Interviewer: How does a small helical protein grip a surface that mixes greasy side chains, exposed backbone and charged loops? Our target is an MPN domain-containing protein from Sphingomonadaceae, and the binder is a 64-residue minibinder.

The target sequence is: MSSIPVAPPRAAFRKLDAEHVAIALFAPIRDLATEVAMFAYVDSDWRLLGVRTRPSNETGTVDVPIRAIVADALVFDAAGVVMAHNHPSGDPTPSEGDRALTRRLARALDGVGVRLIDHLVLAGPETASFRRIGLL

The starting binder is: MTELEIYQYAIDAVITGEEKDIRRLAKVVVENKPSDKVLSQILNLLPTMDIFVKRRVVELLRQN

In silico complex, binder last:
């Protein structure tokens, strides 16, 4: 039997490598009355580098500033991005706007060597995953 | 300060694990008194943290 003293590690988010971990990270937006998006940036080992929160409805437009999301990915030196947004309606079904935005963002990130890992829709008790339903 | 902004302080503290960031989170929580739901969500991030950091955050939150 042995007890090995552990050097004090940095208190880092270990890995964002399971859906339940991502759901827990994004939980604060699930029940908000307005649509909000969160973007988690990870390295090639799935370690969390940073998080950004953005309203998904900017001044009455549905276009997300993809340039800003790409810039954040480069600032963090990210290998991947996991994003989420909520549907206050409780319906997790991605809209056509959600699908179009996700395709555009994935292409833009891919162009700079960053993978859009998944897009989660948090709606009441339900969570939809773009990757699991074949939209990524 | 919104509850999402308070939560961001928790995320930053989890990412760095540094004492200064943990103290900053505690100060923000004391000053802004977020809902029990947000406090629970912050505590849910802590299982990914070192045991000493987790204990320190819990101690600071209990002072309020």
């Amino acid at each position: 039997m042995s007890s090995i003293p552990v050097a004090p590690p940095r208190a880092a988010f270990r890995k964002l490598d399971a859906e339940h971990v991502a759901i827990a990270l994004f939980a604060p937006i699930r029940d908000l009355a307005t649509e909000v998006a969160m973007f988690a940036y990870v390295d090639s080992d799935w370690r969390l580098l940073g998080v950004r929160t953005r309203p998904s409805n900017e001044t009455g437009t549905v276009d997300v500033p993809i340039r800003a999301i790409v810039a954040d990915a480069l600032v963090f030196d990210a290998a991947g991005v996991v994003m989420a947004h909520n549907h206050p309606s409780g319906d997790p079904t991605p809209s056509e706007g959600d699908r179009a935005l996700t395709r555009r963002l994935a292409r833009a990130l891919d162009g700079v060597g960053v993978r859009l890992i998944d897009h989660l829709v948090l709606a009441g008790p339900e969570t939809a995953s773009f990757r699991r339903i074949g939209l990524l | 300060m919104t509850e999402l902004e308070i939560y961001q302080y928790a995320i930053d503290a989890v990412i760095t694990g540094e004492e200064k960031d943990i103290r900053r989170l505690a100060k923000v929580v004391v000053e802004n008194k977020p809902s029990d739901k947000v406090l629970s969500q912050i505590l849910n991030l802590l299982p990914t943290m070192d045991i000493f950091v987790k204990r320190r955050v819990v101690e600071l939150l209990r002072q309020n």

Designer: All structures and binding effects here are computed, not measured. Initially, the binder's first helix lays Leu4, Tyr7, Ile11 and Ile15 across a largely hydrophobic patch that includes target Leu25, Pro28, Leu48 and Val51. From the third helix, Lys37 forms a salt bridge with target Asp31.

Interviewer: What verdict would you give the binder replacement Leu4→Trp?

Designer: Unfavourable; predicted binding goes down sharply. Leu4 rests against target Pro28 and Leu32, whereas the tryptophan variant cannot be placed reliably on the target. The indole may be too bulky here.

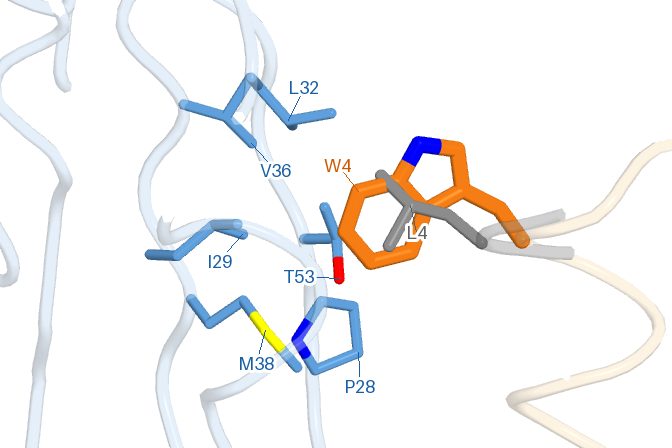
Leu4→Trp, with the old side chain in gray, the new in orange, and target residues including Pro28, Ile29 and Leu32 in blue. Here and below, any dashes link polar atoms that lie close in one sampled model; only those that persist from model to model count as bonds in the text.

Interviewer: Would you expect Tyr7→Thr to destabilise the complex?

Designer: Yes, it is predicted to be greatly destabilised. Tyr7 hydrogen-bonds to the backbone of target Leu25 and lies against Pro28 and Met38. No dependable arrangement emerges with threonine, which has a hydroxyl but probably lacks the reach and surface of a ring.

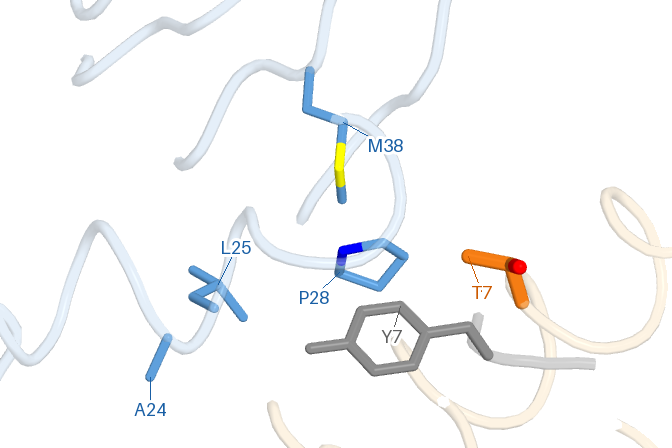
Tyr7→Thr, overlaid on the earlier pose, near target Leu25, Pro28 and Met38.

Interviewer: What happens to binding when the binder carries Tyr7→Trp and Met49→Phe?

Designer: Predicted binding improves greatly, making this the best design so far. Trp7 keeps the hydrogen bond to target Leu25 and presses against both Leu25 and Pro28. In the third helix, Met49 has no lasting contact, but Phe49 meets target Val21, Leu25 and Leu48, and its backbone hydrogen-bonds to that of Arg14.

The binder also shifts: Gly17 gains a backbone hydrogen bond to target Arg10 and Thr48 reaches target Val21, while Leu4 leaves target Leu32 and Gln41 leaves target Pro28. Better coverage of hydrophobic surface plausibly explains the gain, though neither replacement can take sole credit. Both carry forward.

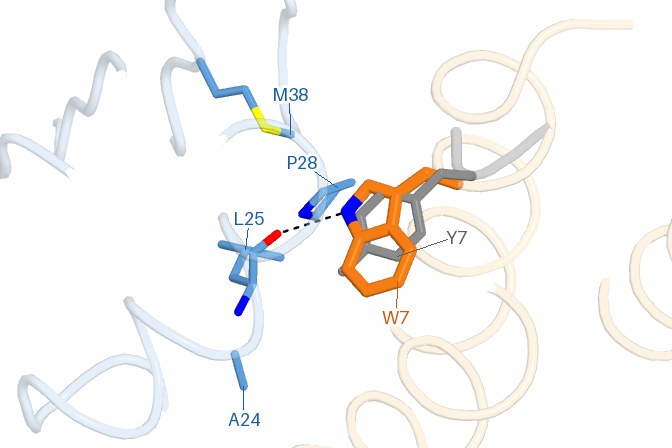
Tyr7→Trp beside target Ala24, Leu25, Pro28 and Met38.

Interviewer: Would the binder bind better or worse after Leu45→Gln?

Designer: Far worse, by prediction. Leu45, in the third helix, covers target Ala24 and Leu25. Glutamine only grazes Ala24 and Ala27, and binder Phe49 loses target Leu48. A polar amide seems a poor match for this nonpolar spot.

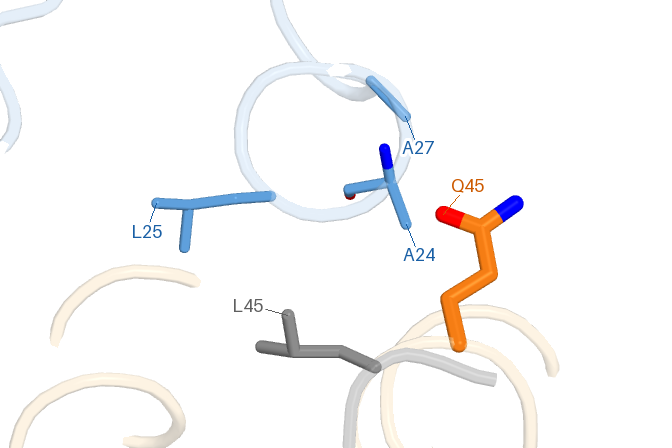
Leu45→Gln beside target Ala24, Leu25 and Ala27.

Interviewer: Would a variant with Thr16→Ile and Glu19→Gln bind less well than the best design so far?

Designer: Yes, it is expected to bind much less well, and its placement becomes uncertain. Thr16 in the first helix merely brushes target Arg10, and Glu19 in the second has no regular partner, so the contacts do not explain the loss.

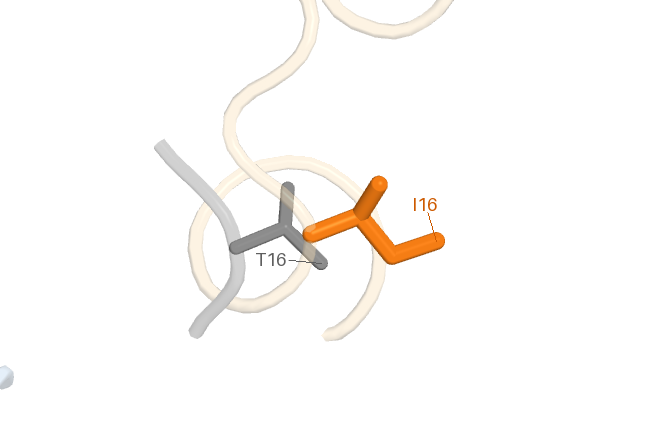
Thr16→Ile, with no target residue near enough to draw.

Interviewer: Is Val38→Ala favourable or unfavourable for binding?

Designer: Favourable, in the prediction. Neither residue at this third-helix position stays in touch with the target, and binder Gly17 loses its hydrogen bond to target Arg10, so the interface offers no clear reason. Ala38 joins Trp7 and Phe49 in the best design so far.

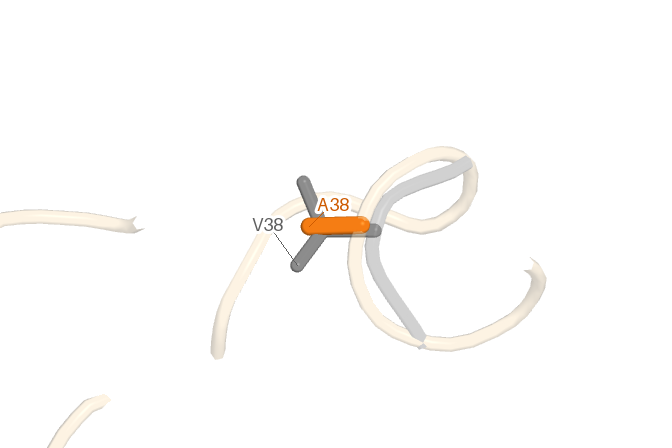
Val38→Ala, with no target residue within drawing distance.

Interviewer: What is your verdict on Trp7→His with Phe49→Met?

Designer: Unfavourable; computed binding falls steeply. His7 retains the hydrogen bond to target Leu25 and the contact with Pro28, but stops packing against Leu25. Met49 gives up phenylalanine's contacts with target Arg14, Val21, Leu25 and Leu48, only skimming Ala11 and Ala12. The binder moves, and its Thr48 leaves target Val21. The hydrogen bond apparently cannot compensate for the lost packing, though the two replacements are not separated.

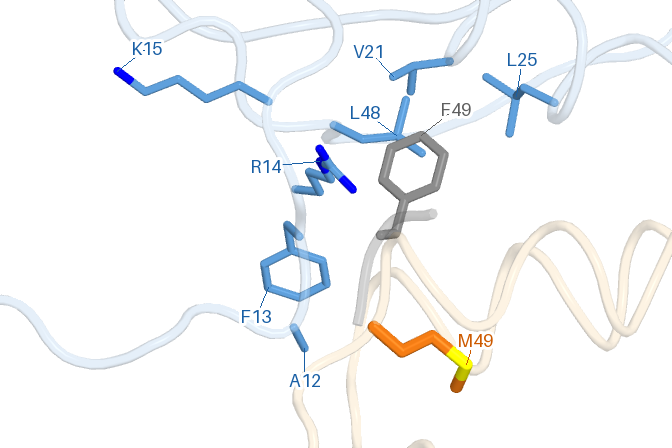
Phe49→Met amid target residues including Arg14, Val21, Leu25 and Leu48.

Interviewer: Would you expect Ser40→Gly with Lys54→Tyr to destabilise the complex?

Designer: No, modelled stability stays about the same. These positions, in the third and fourth helices, make no sustained target contact before or after. Neither replacement is kept.

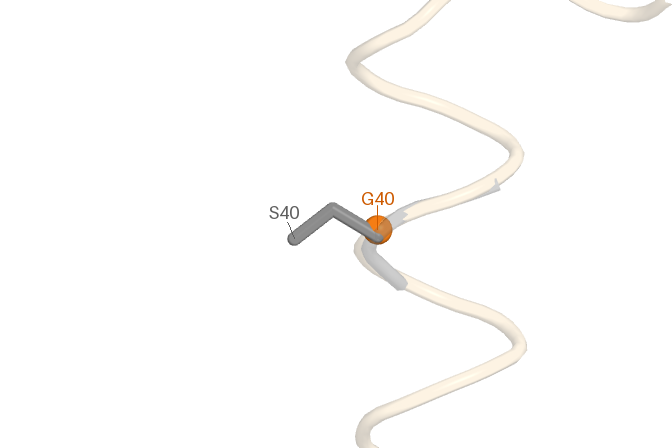
Ser40→Gly, with no target residue close enough to show.

Interviewer: What happens to binding with Leu45→Val and Phe52→Leu?

Designer: It is predicted to stay level, so the pair is not adopted. Val45 touches target Ala24 in place of Leu25, while Leu52, in the fourth helix, loses phenylalanine's contact with target Arg10. This suggests that a smaller branched hydrophobe can serve at 45 and that the ring at 52 is dispensable.

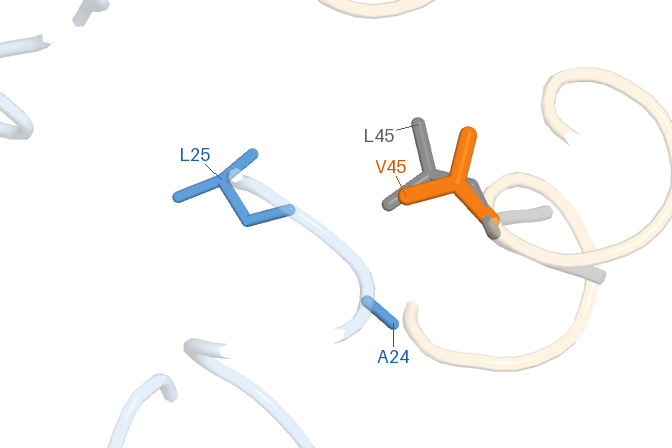
Leu45→Val beside target Ala24 and Leu25.

Interviewer: Would binding be better or worse after Ile51→Val and Phe52→Tyr?

Designer: Neither; it is expected to be similar. Binder position 51 has no steady partner either way, and Tyr52 leans on target Arg10 as phenylalanine does. The added hydroxyl seems to offer little, and the design stays unchanged.

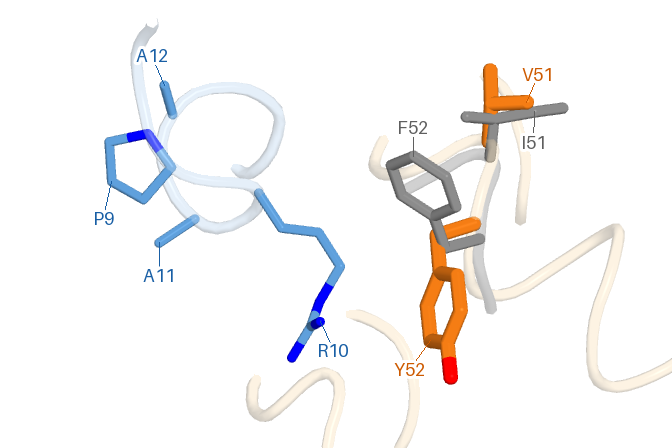
Phe52→Tyr and Ile51→Val near target Pro9, Arg10, Ala11 and Ala12.

Interviewer: Would the Gln41→Asp variant bind less well than the best design so far?

Designer: No, about as well, by prediction. Gln41 sits against target Ala27 and hydrogen-bonds to its backbone. The shorter aspartate keeps the contact without the bond, which therefore seems to contribute little. Gln41 stays.

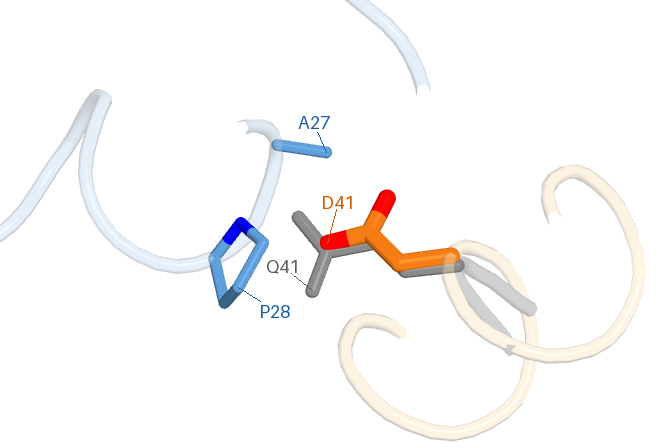
Gln41→Asp beside target Ala27 and Pro28.

Interviewer: Is Ile15→Val with Phe49→Asp favourable or unfavourable?

Designer: Strongly unfavourable for predicted binding. Val15 still touches target Leu48 and trades Gly50 for Leu49, but the backbone hydrogen bond to Arg14 disappears. Asp49 abandons the hydrophobic cluster and scarcely reaches target Arg10; the binder shifts, and Thr48 loses target Val21. Burying a carboxylate among leucines would be costly, making aspartate the likelier cause, although valine may contribute.

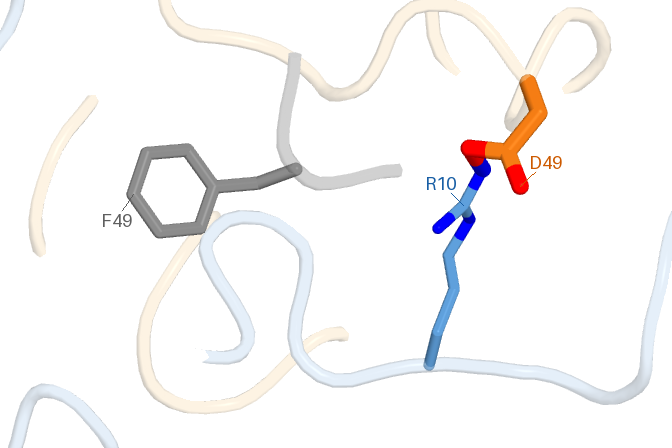
Phe49→Asp near target Arg10, with the old binder overlaid on the new pose.

Interviewer: How would you judge Gln41→Glu with Leu45→Ala?

Designer: Unfavourable; modelled binding drops a long way. Glu41 lets go of target Ala27, Ala45 loses target Leu25 and only brushes Ala24, and binder Phe49 loses target Arg14 and Leu48. Since aspartate is tolerated at 41, I suspect alanine is too small at 45, but this pair cannot establish that.

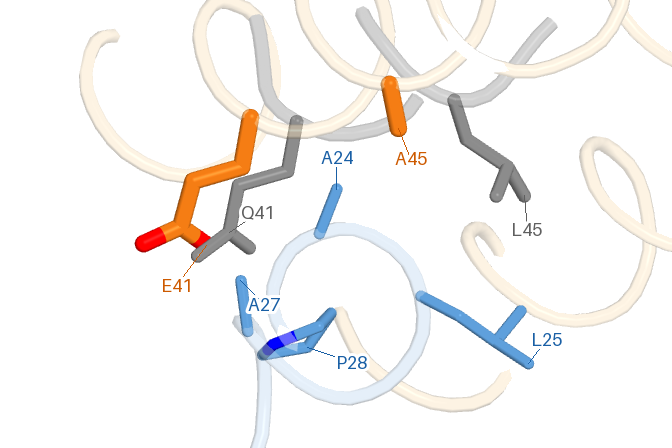
Gln41→Glu and Leu45→Ala beside target Ala24, Leu25, Ala27 and Pro28.

Interviewer: Would you expect Ile51→Pro to destabilise the complex?

Designer: No, predicted stability is about the same. Neither residue holds a contact with the target. Proline often disrupts helices, yet this fourth-helix position appears to tolerate it. Ile51 remains.

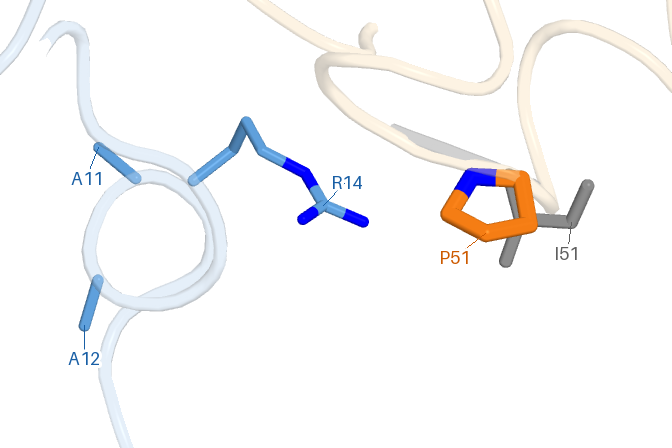
Ile51→Pro near target Ala11, Ala12 and Arg14.

Interviewer: What happens when the binder carries Arg55→Asp?

Designer: Computed binding stays level. Neither side chain at this fourth-helix position engages the target, which may be why reversing the charge matters little. It is not carried forward.

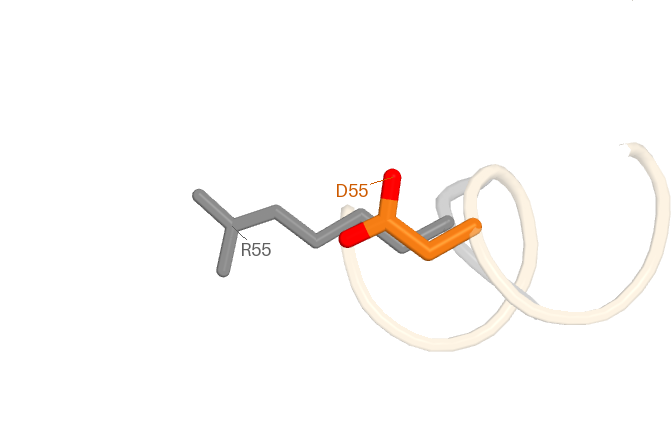
Arg55→Asp, with no target residue near enough to appear.

Interviewer: Would the binder do better or worse after Gln8→Leu and Phe52→Tyr?

Designer: Much worse, according to the prediction. Gln8, in the first helix, lightly touches target Val51; leucine grazes Val51 and Thr53. The ring at 52 moves from target Arg10 to Pro8. Binder Leu4 gains target Thr53, and binder Val14 and Ile15 gain backbone hydrogen bonds to target Arg10, so added contacts are no guarantee. Tyr52 is tolerated alongside Val51 in the earlier binder variant, which points tentatively to Leu8.

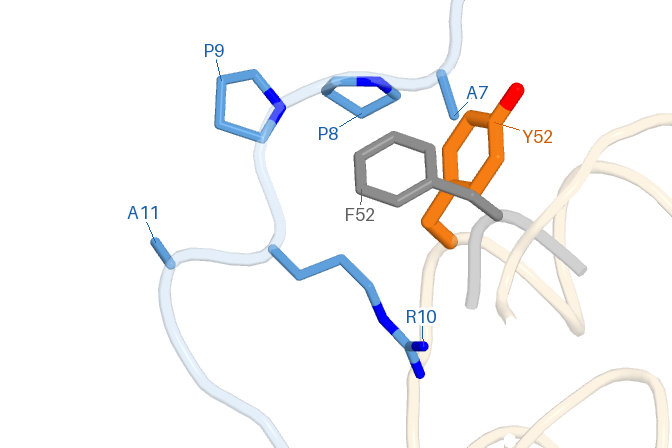
Phe52→Tyr near target residues including Pro8, Pro9 and Arg10.

Interviewer: Would Lys54→Tyr alone bind less well than the best design so far?

Designer: No, it is expected to bind about as well. As before, neither residue makes lasting contact with the target, and Lys54 stays.

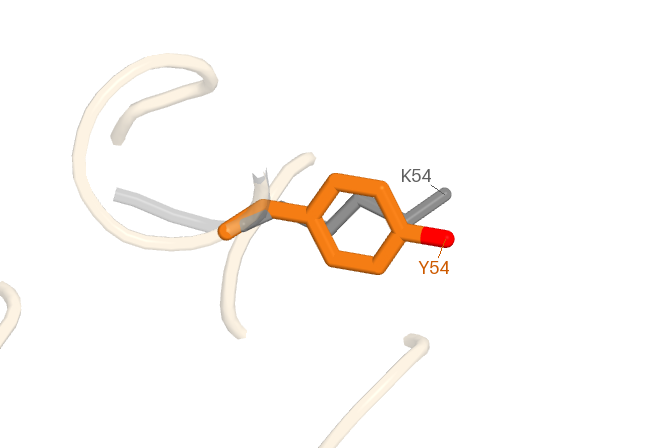
Lys54→Tyr, with no target residue in drawing range.

Interviewer: Is Gln8→Val favourable or unfavourable?

Designer: Very unfavourable for predicted binding. Both residues only skim target Val51, so contacts leave this unexplained. Together with the leucine variant, it suggests that binder position 8 prefers polar glutamine to an aliphatic side chain.

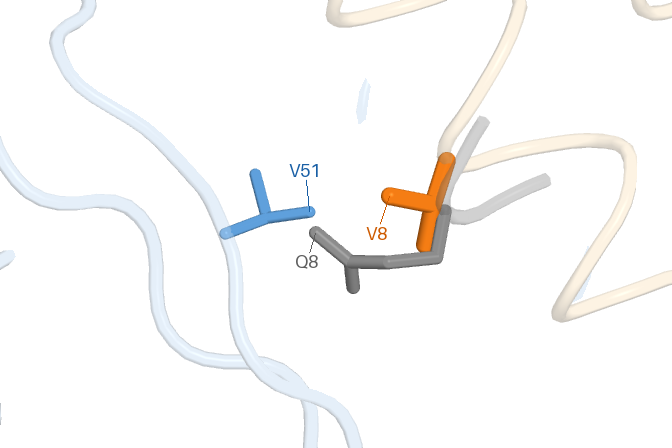
Gln8→Val beside target Val51.

Interviewer: What verdict would you give Ile15→Lys?

Designer: Unfavourable; predicted binding goes down greatly. Ile15 lies against target Leu48 and Gly50. Lysine keeps Leu48 and the backbone hydrogen bond to target Arg14, trades Gly50 for Leu49, and hydrogen-bonds to that leucine's backbone. Binder Leu45 and Thr48 also gain target Ala24. The cost of bringing a charge onto hydrophobic surface may outweigh those additions.

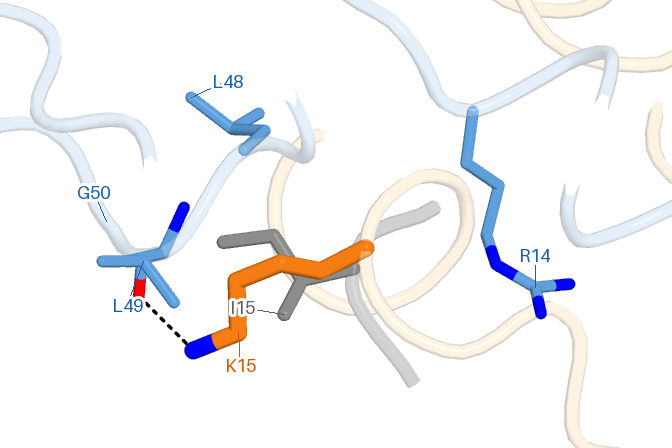
Ile15→Lys beside target Arg14, Leu48, Leu49 and Gly50.

Interviewer: Which design comes out best overall?

Designer: The one carrying Tyr7→Trp, Val38→Ala and Met49→Phe. It is predicted to bind far better than the start, with a confidently modelled interface.

Its sequence is: MTELEIWQYAIDAVITGEEKDIRRLAKVVVENKPSDKALSQILNLLPTFDIFVKRRVVELLRQN

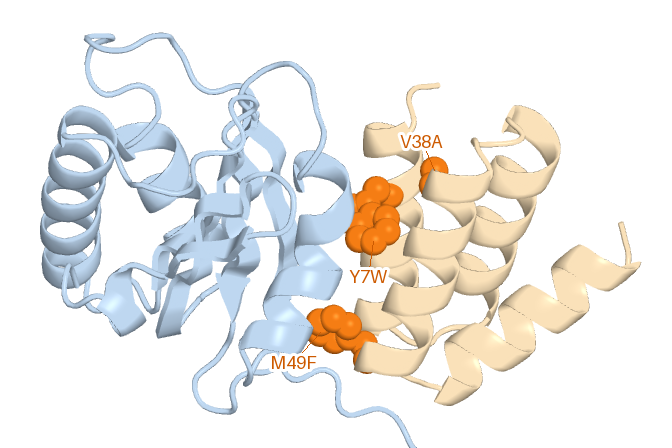
The whole final complex, with the target pale blue, the binder pale orange, and side chains that differ from the start as orange spheres.

Interviewer: What does this target want from a binder?

Designer: The predictions favour hydrophobic coverage of target Val21, Leu25, Pro28 and Leu48 by the binder's first and third helices. On the binder, that means the aromatic pair Trp7 and Phe49, with Trp7 also hydrogen-bonding to target backbone. Around them belong leucine at 4, isoleucine at 15 and a medium-sized hydrophobe at 45, leucine or possibly valine. Ile11 and the Lys37 salt bridge to target Asp31 persist, though no variant tests them. Gln8 and Ala38 are favoured for reasons the contacts do not reveal, while positions 40, 41, 51, 52, 54 and 55 each tolerate some change.

The predictions argue against great bulk at 4, a short side chain at 7, aliphatic residues at 8, lysine at 15 and a polar residue at 45. With less certainty about which replacement is responsible, they also discourage alanine at 45, giving up the ring at 49, and combining Ile16 with Gln19.